Biochemist: The target is a DUF192 domain-containing protein from Bacillota: MKKVKVYNASKNRIILGEAEIADTFFTRFRGLLGRKGLAADAGLIINPCNSVHMIGMRFPIDVIFVNRDNRICHIQHSMRKMSVSPVVRGARFVIEAPEGISKRLNIEMGDEIKIMIME

The starting nanobody, numbered sequentially rather than by an antibody scheme: QVQLVESGGGLVQAGGSLRLSCAASGSISRNYDMGWYRQAPGKQRELVATIFSRGTAYYADSVKGRFTISRDNAKNTVYLQMNSLKPEDTAVYYCRHWVITDDDIFYYWGQGTQVTVSS

Co-folded model of the target and the binder:
């Protein structure tokens, strides 16, 4: 998977420095399954995506939903294993991030999110 | 399809200035982002600056205050003004365009332009 940085342009801040992007059918399907955790600046972008399930997941995450205008349109805090998010109809992609990052980095609804491709 | 051509590299003494250009041709998306990257010998490629489609810019800490990214939409060209150059800025500089669609992520590299800063 390609390495990317996730930038919050509304807060002028890199929120994930070592994220990966899942842009194929297989990588979107696998997601974070099989992993034991995430490093503090790691994450996974799933594009396209408008709903997340935690079935088979081994650790909780924050899930940030981003619309076609690159604005955060929904934040699911601390999604536990075996849970399912709502379908977020306006979302184009999601960012699966370390649990608690949204509160720790003051990530808020309507913030503008940009992806910077590293490789 | 988008093609990117970098120009403006060369040899310059420390403290000097260079202006890099990245001209984009072909079918350009309305929400494209463009950025400059550099790769020094034996090092990983790193992000230098990005100009986003909605007008904001991001700069790596190592270049803040010295480099300015700008765009001329009429010419489909992005510029990197590099002032107060240091030997540590010696690298091949690449521009990159990326577009995130509903189904895919498209990205293009230019072929690179050499910048050499002598002491």

Structural biologist: Every structure and outcome here is computed, not measured.

Biochemist: Tell me what Y107D does to affinity for the target.

Structural biologist: It raises predicted affinity, so the swap stays. In CDR3, the tyrosine packs against and hydrogen-bonds to target K2. Aspartate makes a salt bridge instead, probably a better match for that positive charge. Binder S53 also gains a hydrogen bond to target K114.

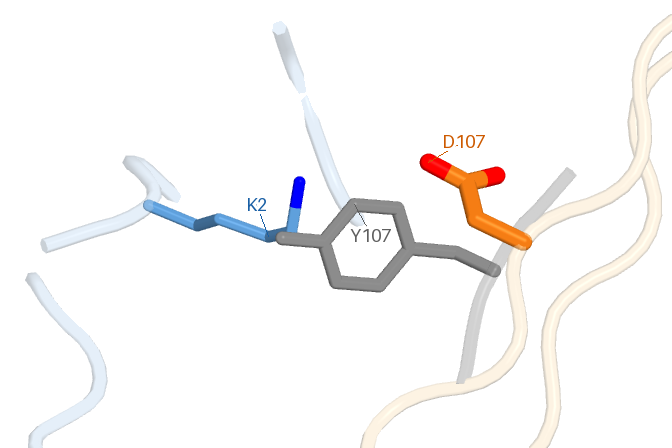
Y107D beside target K2, with the old side chain gray, the new one orange and target residues blue. In every panel, a dashed line is a polar contact in that particular model; some don't hold up in repeat predictions, and the text doesn't count them.

Biochemist: True or false: F52V weakens binding.

Structural biologist: True, predicted binding is far weaker than for the best design so far. This CDR2 phenylalanine rests against target Y7, K114 and M116. Valine yields no reliable pose, perhaps because it shrinks that surface and offers nothing in exchange.

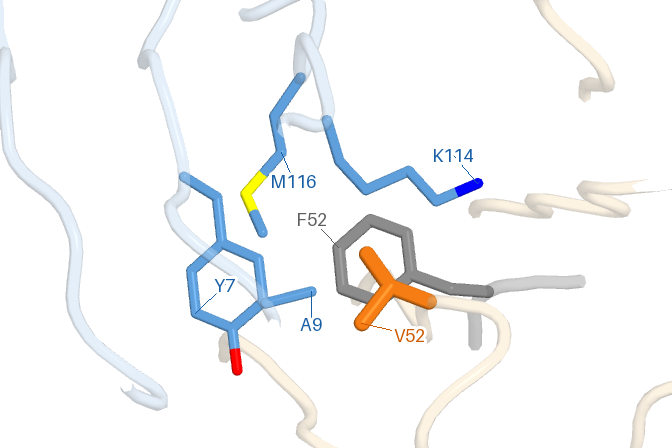
F52V with target Y7, A9, K114 and M116.

Biochemist: Predict the effect of R30S on complex formation.

Structural biologist: It is predicted to be essentially unaffected. Neither arginine nor serine at this CDR1 position keeps steady contact with the target, and R30 stays.

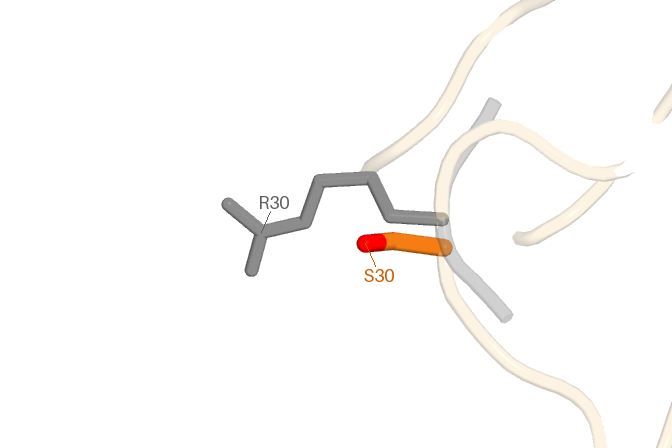
R30S, with no target residue close enough to draw.

Biochemist: Should I prioritize F52D?

Structural biologist: Yes, predicted binding rises, and this candidate becomes the best design so far. The ring's packing gives way to a salt bridge with target K114. Binder S53 loses its hydrogen bond, but T56 gains bonds to target E112 and K114. Together these seem to outweigh placing an acid near E112.

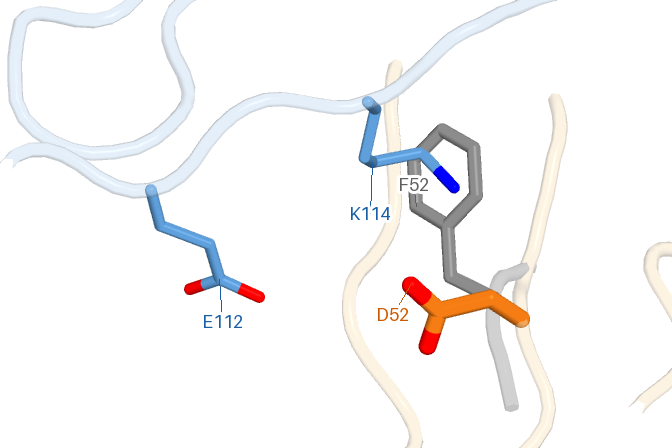
F52D with target E112 and K114, the old binder overlaid on the new pose.

Biochemist: What does I100L do to affinity?

Structural biologist: It lowers predicted affinity. This CDR3 isoleucine packs against target I21 and I115. Leucine keeps I21 and the backbone hydrogen bond to target R92 but trades I115 for N47, while binder W98 loses contact with target M116. Shape apparently matters as well as hydrophobicity.

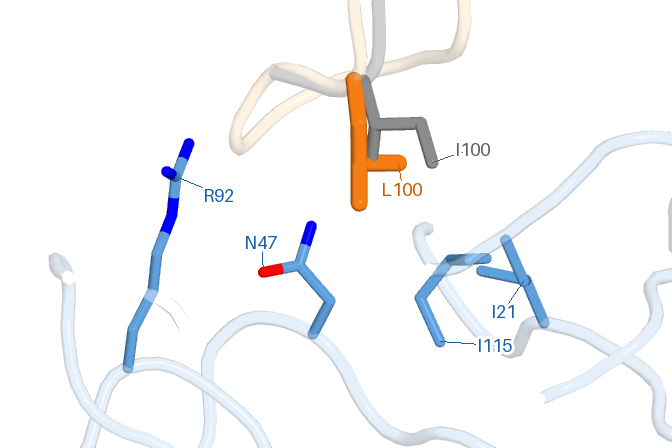
I100L with target I21, N47, R92 and I115.

Biochemist: True or false: I100E makes a weaker binder.

Structural biologist: True, much weaker in the prediction, with no dependable pose. Glutamate would bring a charge against the target's nonpolar I21 and I115, probably a costly replacement for isoleucine's packing.

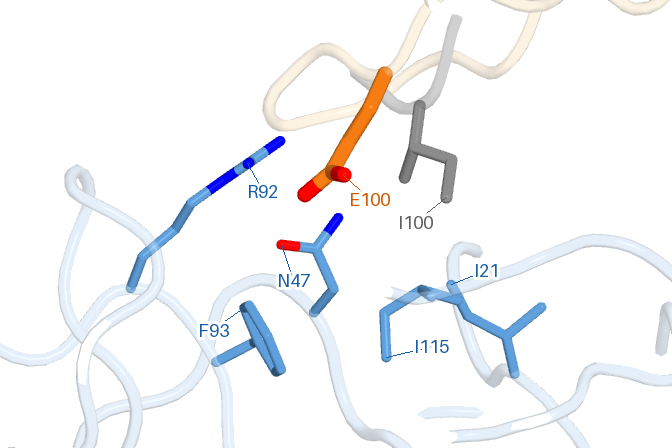
I100E overlaid on the earlier pose, with target I21, N47, R92, F93 and I115.

Biochemist: How does R54E affect complex formation?

Structural biologist: It is predicted to be strongly disfavoured. The CDR2 arginine forms a salt bridge with target D69. Glutamate loses that and sits near target E112, while binder T56 lets go of target K114. This acidic patch seems to prefer a positive partner.

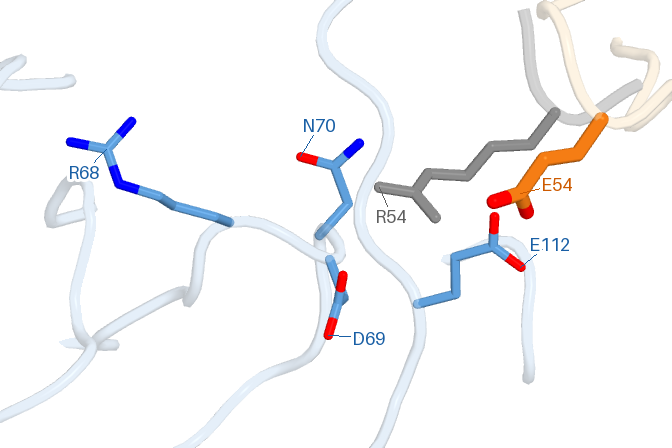
R54E with target R68, D69, N70 and E112.

Biochemist: Is D104R worth prioritizing?

Structural biologist: Not particularly; predicted binding is about the same. The CDR3 aspartate has no steady target contact, and arginine only grazes target D23, despite their opposite charges. D104 stays.

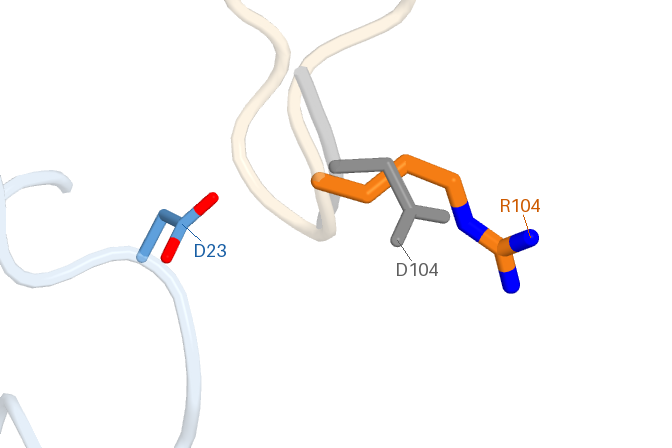
D104R near target D23.

Biochemist: Tell me what D102W does to affinity.

Structural biologist: It lowers predicted affinity sharply. D102, in CDR3, lies against target P48 and forms a salt bridge with target R68. Bulky, neutral tryptophan cannot supply that charge pairing, and no convincing pose emerges.

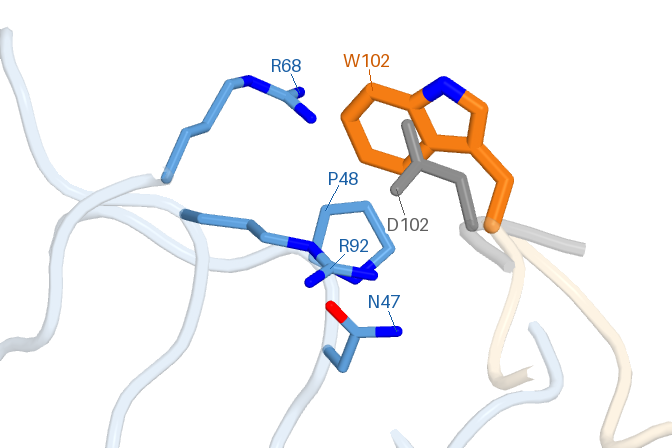
D102W overlaid on the earlier pose, with target N47, P48, R68 and R92.

Biochemist: True or false: D102L weakens binding.

Structural biologist: True, predicted binding is far weaker, again without a reliable pose. Leucine is closer to aspartate's size but cannot pair with target R68, so tryptophan's bulk is probably not the whole problem.

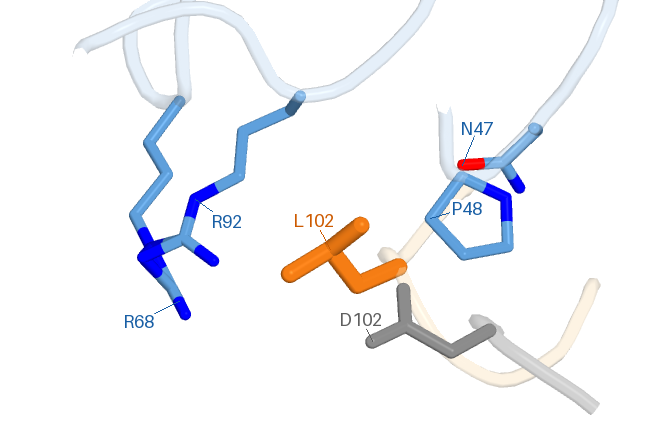
D102L with target N47, P48, R68 and R92.

Biochemist: Predict the effect of D102N on complex formation.

Structural biologist: It is predicted to be strongly disfavoured. Asparagine still touches target P48 and hydrogen-bonds to R92 and, through backbone, R28. But the R68 salt bridge goes, as do binder I100's backbone bond to R92 and W98's packing on M116. With shape nearly preserved, this points to charge.

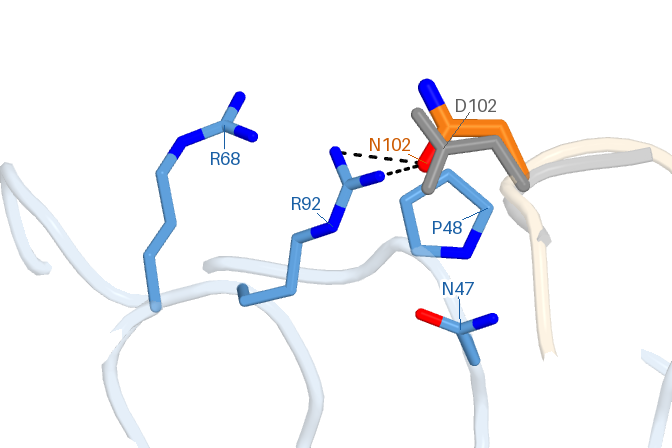
D102N with target N47, P48, R68 and R92.

Biochemist: Should I prioritize D102K?

Structural biologist: No, predicted binding falls. Lysine keeps the contact with target P48 and adds a backbone bond to R28, but loses the R68 salt bridge, and binder W98 again leaves target M116. The contacts don't explain why reversing the charge costs less than removing it.

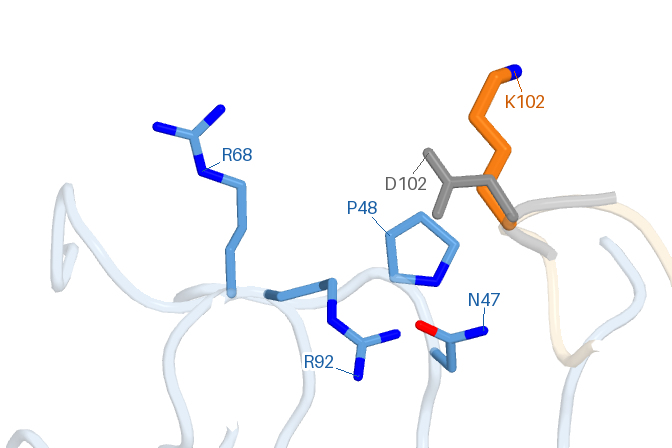
D102K with target N47, P48, R68 and R92.

Biochemist: What does D107T do to affinity?

Structural biologist: It lowers predicted affinity greatly, leaving no trustworthy pose. Threonine lacks the charge for aspartate's salt bridge with target K2, and presumably the reach that lets the original tyrosine contact it.

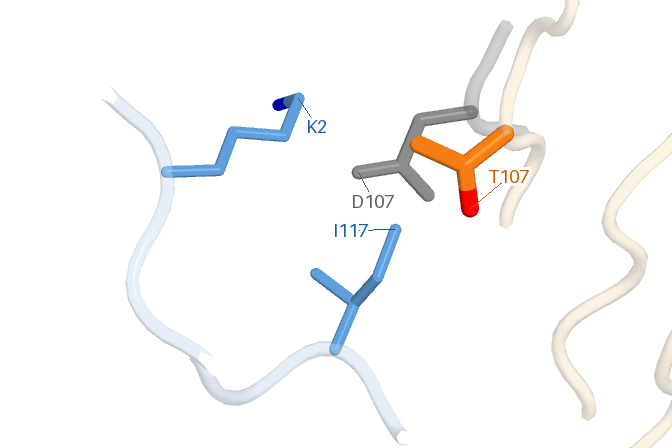
D107T overlaid on the earlier pose, with target K2 and I117.

Biochemist: True or false: I100Y gives a weaker binder.

Structural biologist: True, far weaker by prediction, and the pose is uncertain. The large ring may not fit where isoleucine nestles against target I21 and I115.

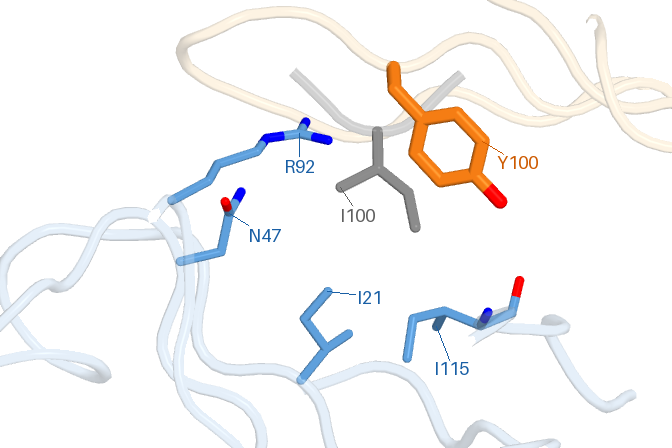
I100Y overlaid on the earlier pose, with target I21, N47, R92 and I115.

Biochemist: How does complex formation respond to D102A?

Structural biologist: It is predicted to be heavily disfavoured, with no credible pose. Alanine should crowd nothing, so the likely cause is losing the acid that pairs with target R68, as in every swap here.

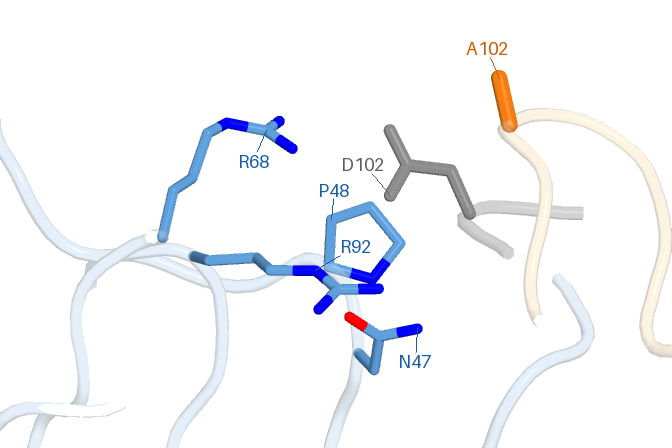
D102A overlaid on the earlier pose, with target N47, P48, R68 and R92.

Biochemist: Should D104Y be a priority?

Structural biologist: There is no particular reason; predicted binding hardly moves. Aspartate holds no steady contact and tyrosine merely brushes target D23, so the swap is not kept.

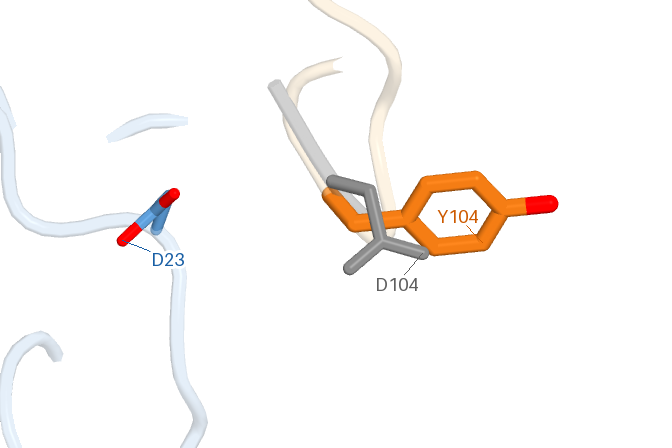
D104Y near target D23.

Biochemist: Tell me what D104N does to affinity.

Structural biologist: It leaves predicted affinity about unchanged, and D104 remains. Neither residue engages the target steadily, which may be why this charge is dispensable while binder D102's is not.

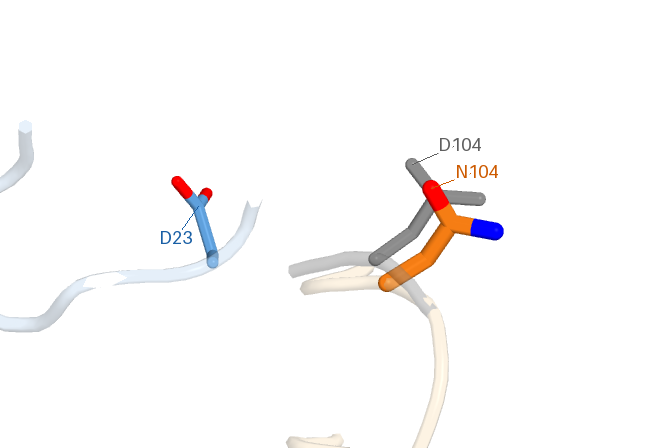
D104N near target D23.

Biochemist: True or false: A57T weakens binding.

Structural biologist: False, predicted binding strengthens, and this candidate becomes the best design so far. In CDR2, alanine and threonine alike only skim target Y7 and K114, so the contacts don't explain the gain.

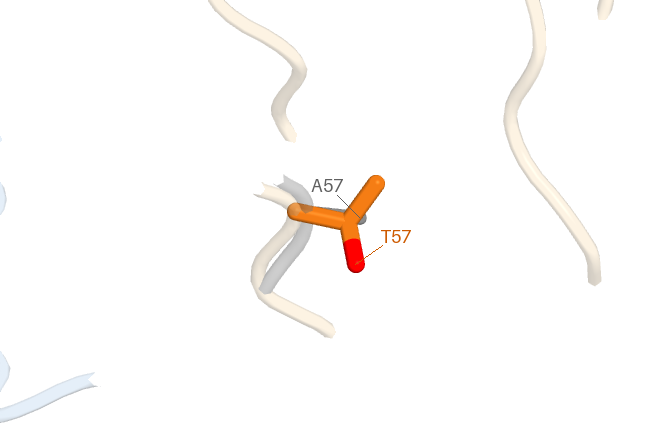
A57T, with no target residue close enough to draw.

Biochemist: Predict the effect of D52F on complex formation.

Structural biologist: It is predicted to be strongly disfavoured. Phenylalanine again packs against target Y7, K114 and M116, but the K114 salt bridge disappears. Binder R54 switches from target D69 to E112, and T56 loses its hydrogen bond to E112. Despite new backbone bonds from binder T57 and W98, the polar network around aspartate appears to be worth more.

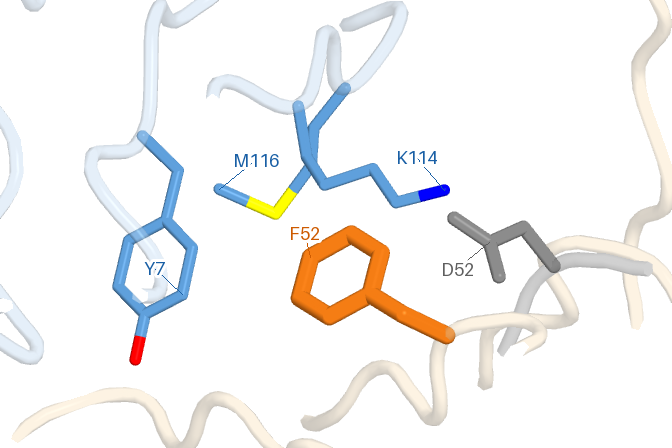
D52F with target Y7, K114 and M116.

Biochemist: Which design is best overall?

Structural biologist: The one carrying Y107D, F52D and A57T. It is predicted to bind far better than the start, though its modelled interface is only moderately confident: QVQLVESGGGLVQAGGSLRLSCAASGSISRNYDMGWYRQAPGKQRELVATIDSRGTTYYADSVKGRFTISRDNAKNTVYLQMNSLKPEDTAVYYCRHWVITDDDIFDYWGQGTQVTVSS

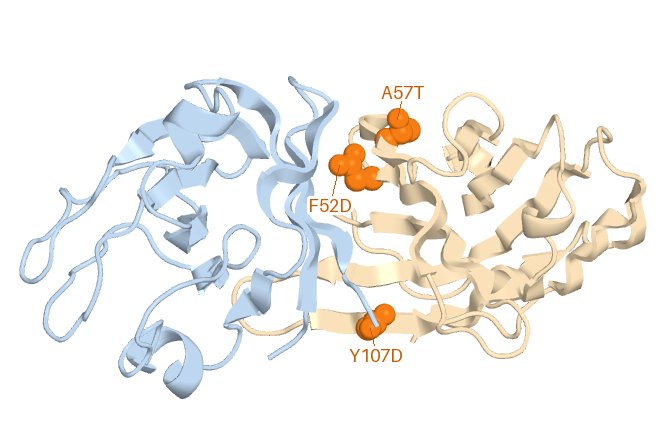
The final complex, target pale blue and binder pale orange, with side chains that differ from the start as orange spheres.

Biochemist: What does this target want from a binder?

Structural biologist: The predictions favour nonpolar packing along the target strand around I115, M116 and I117, flanked by matched charges. Binder L47, T50, Y58 and W98 cover M116, although no candidate varies them. At binder position 100, isoleucine does best against target I21 and I115; leucine falls short, and glutamate and tyrosine fare far worse.

For the charges, they favour binder aspartates at 52, facing target K114, at 107, facing K2, and at 102, facing R68 and, in the final model, R92. Binder R54 suits target D69, and threonine is preferred to alanine at 57 for unclear reasons. They argue against replacing D102, putting an acid at 54, or using valine at 52 or threonine at 107. Binder positions 30 and 104 tolerate the swaps tried but gain nothing from them.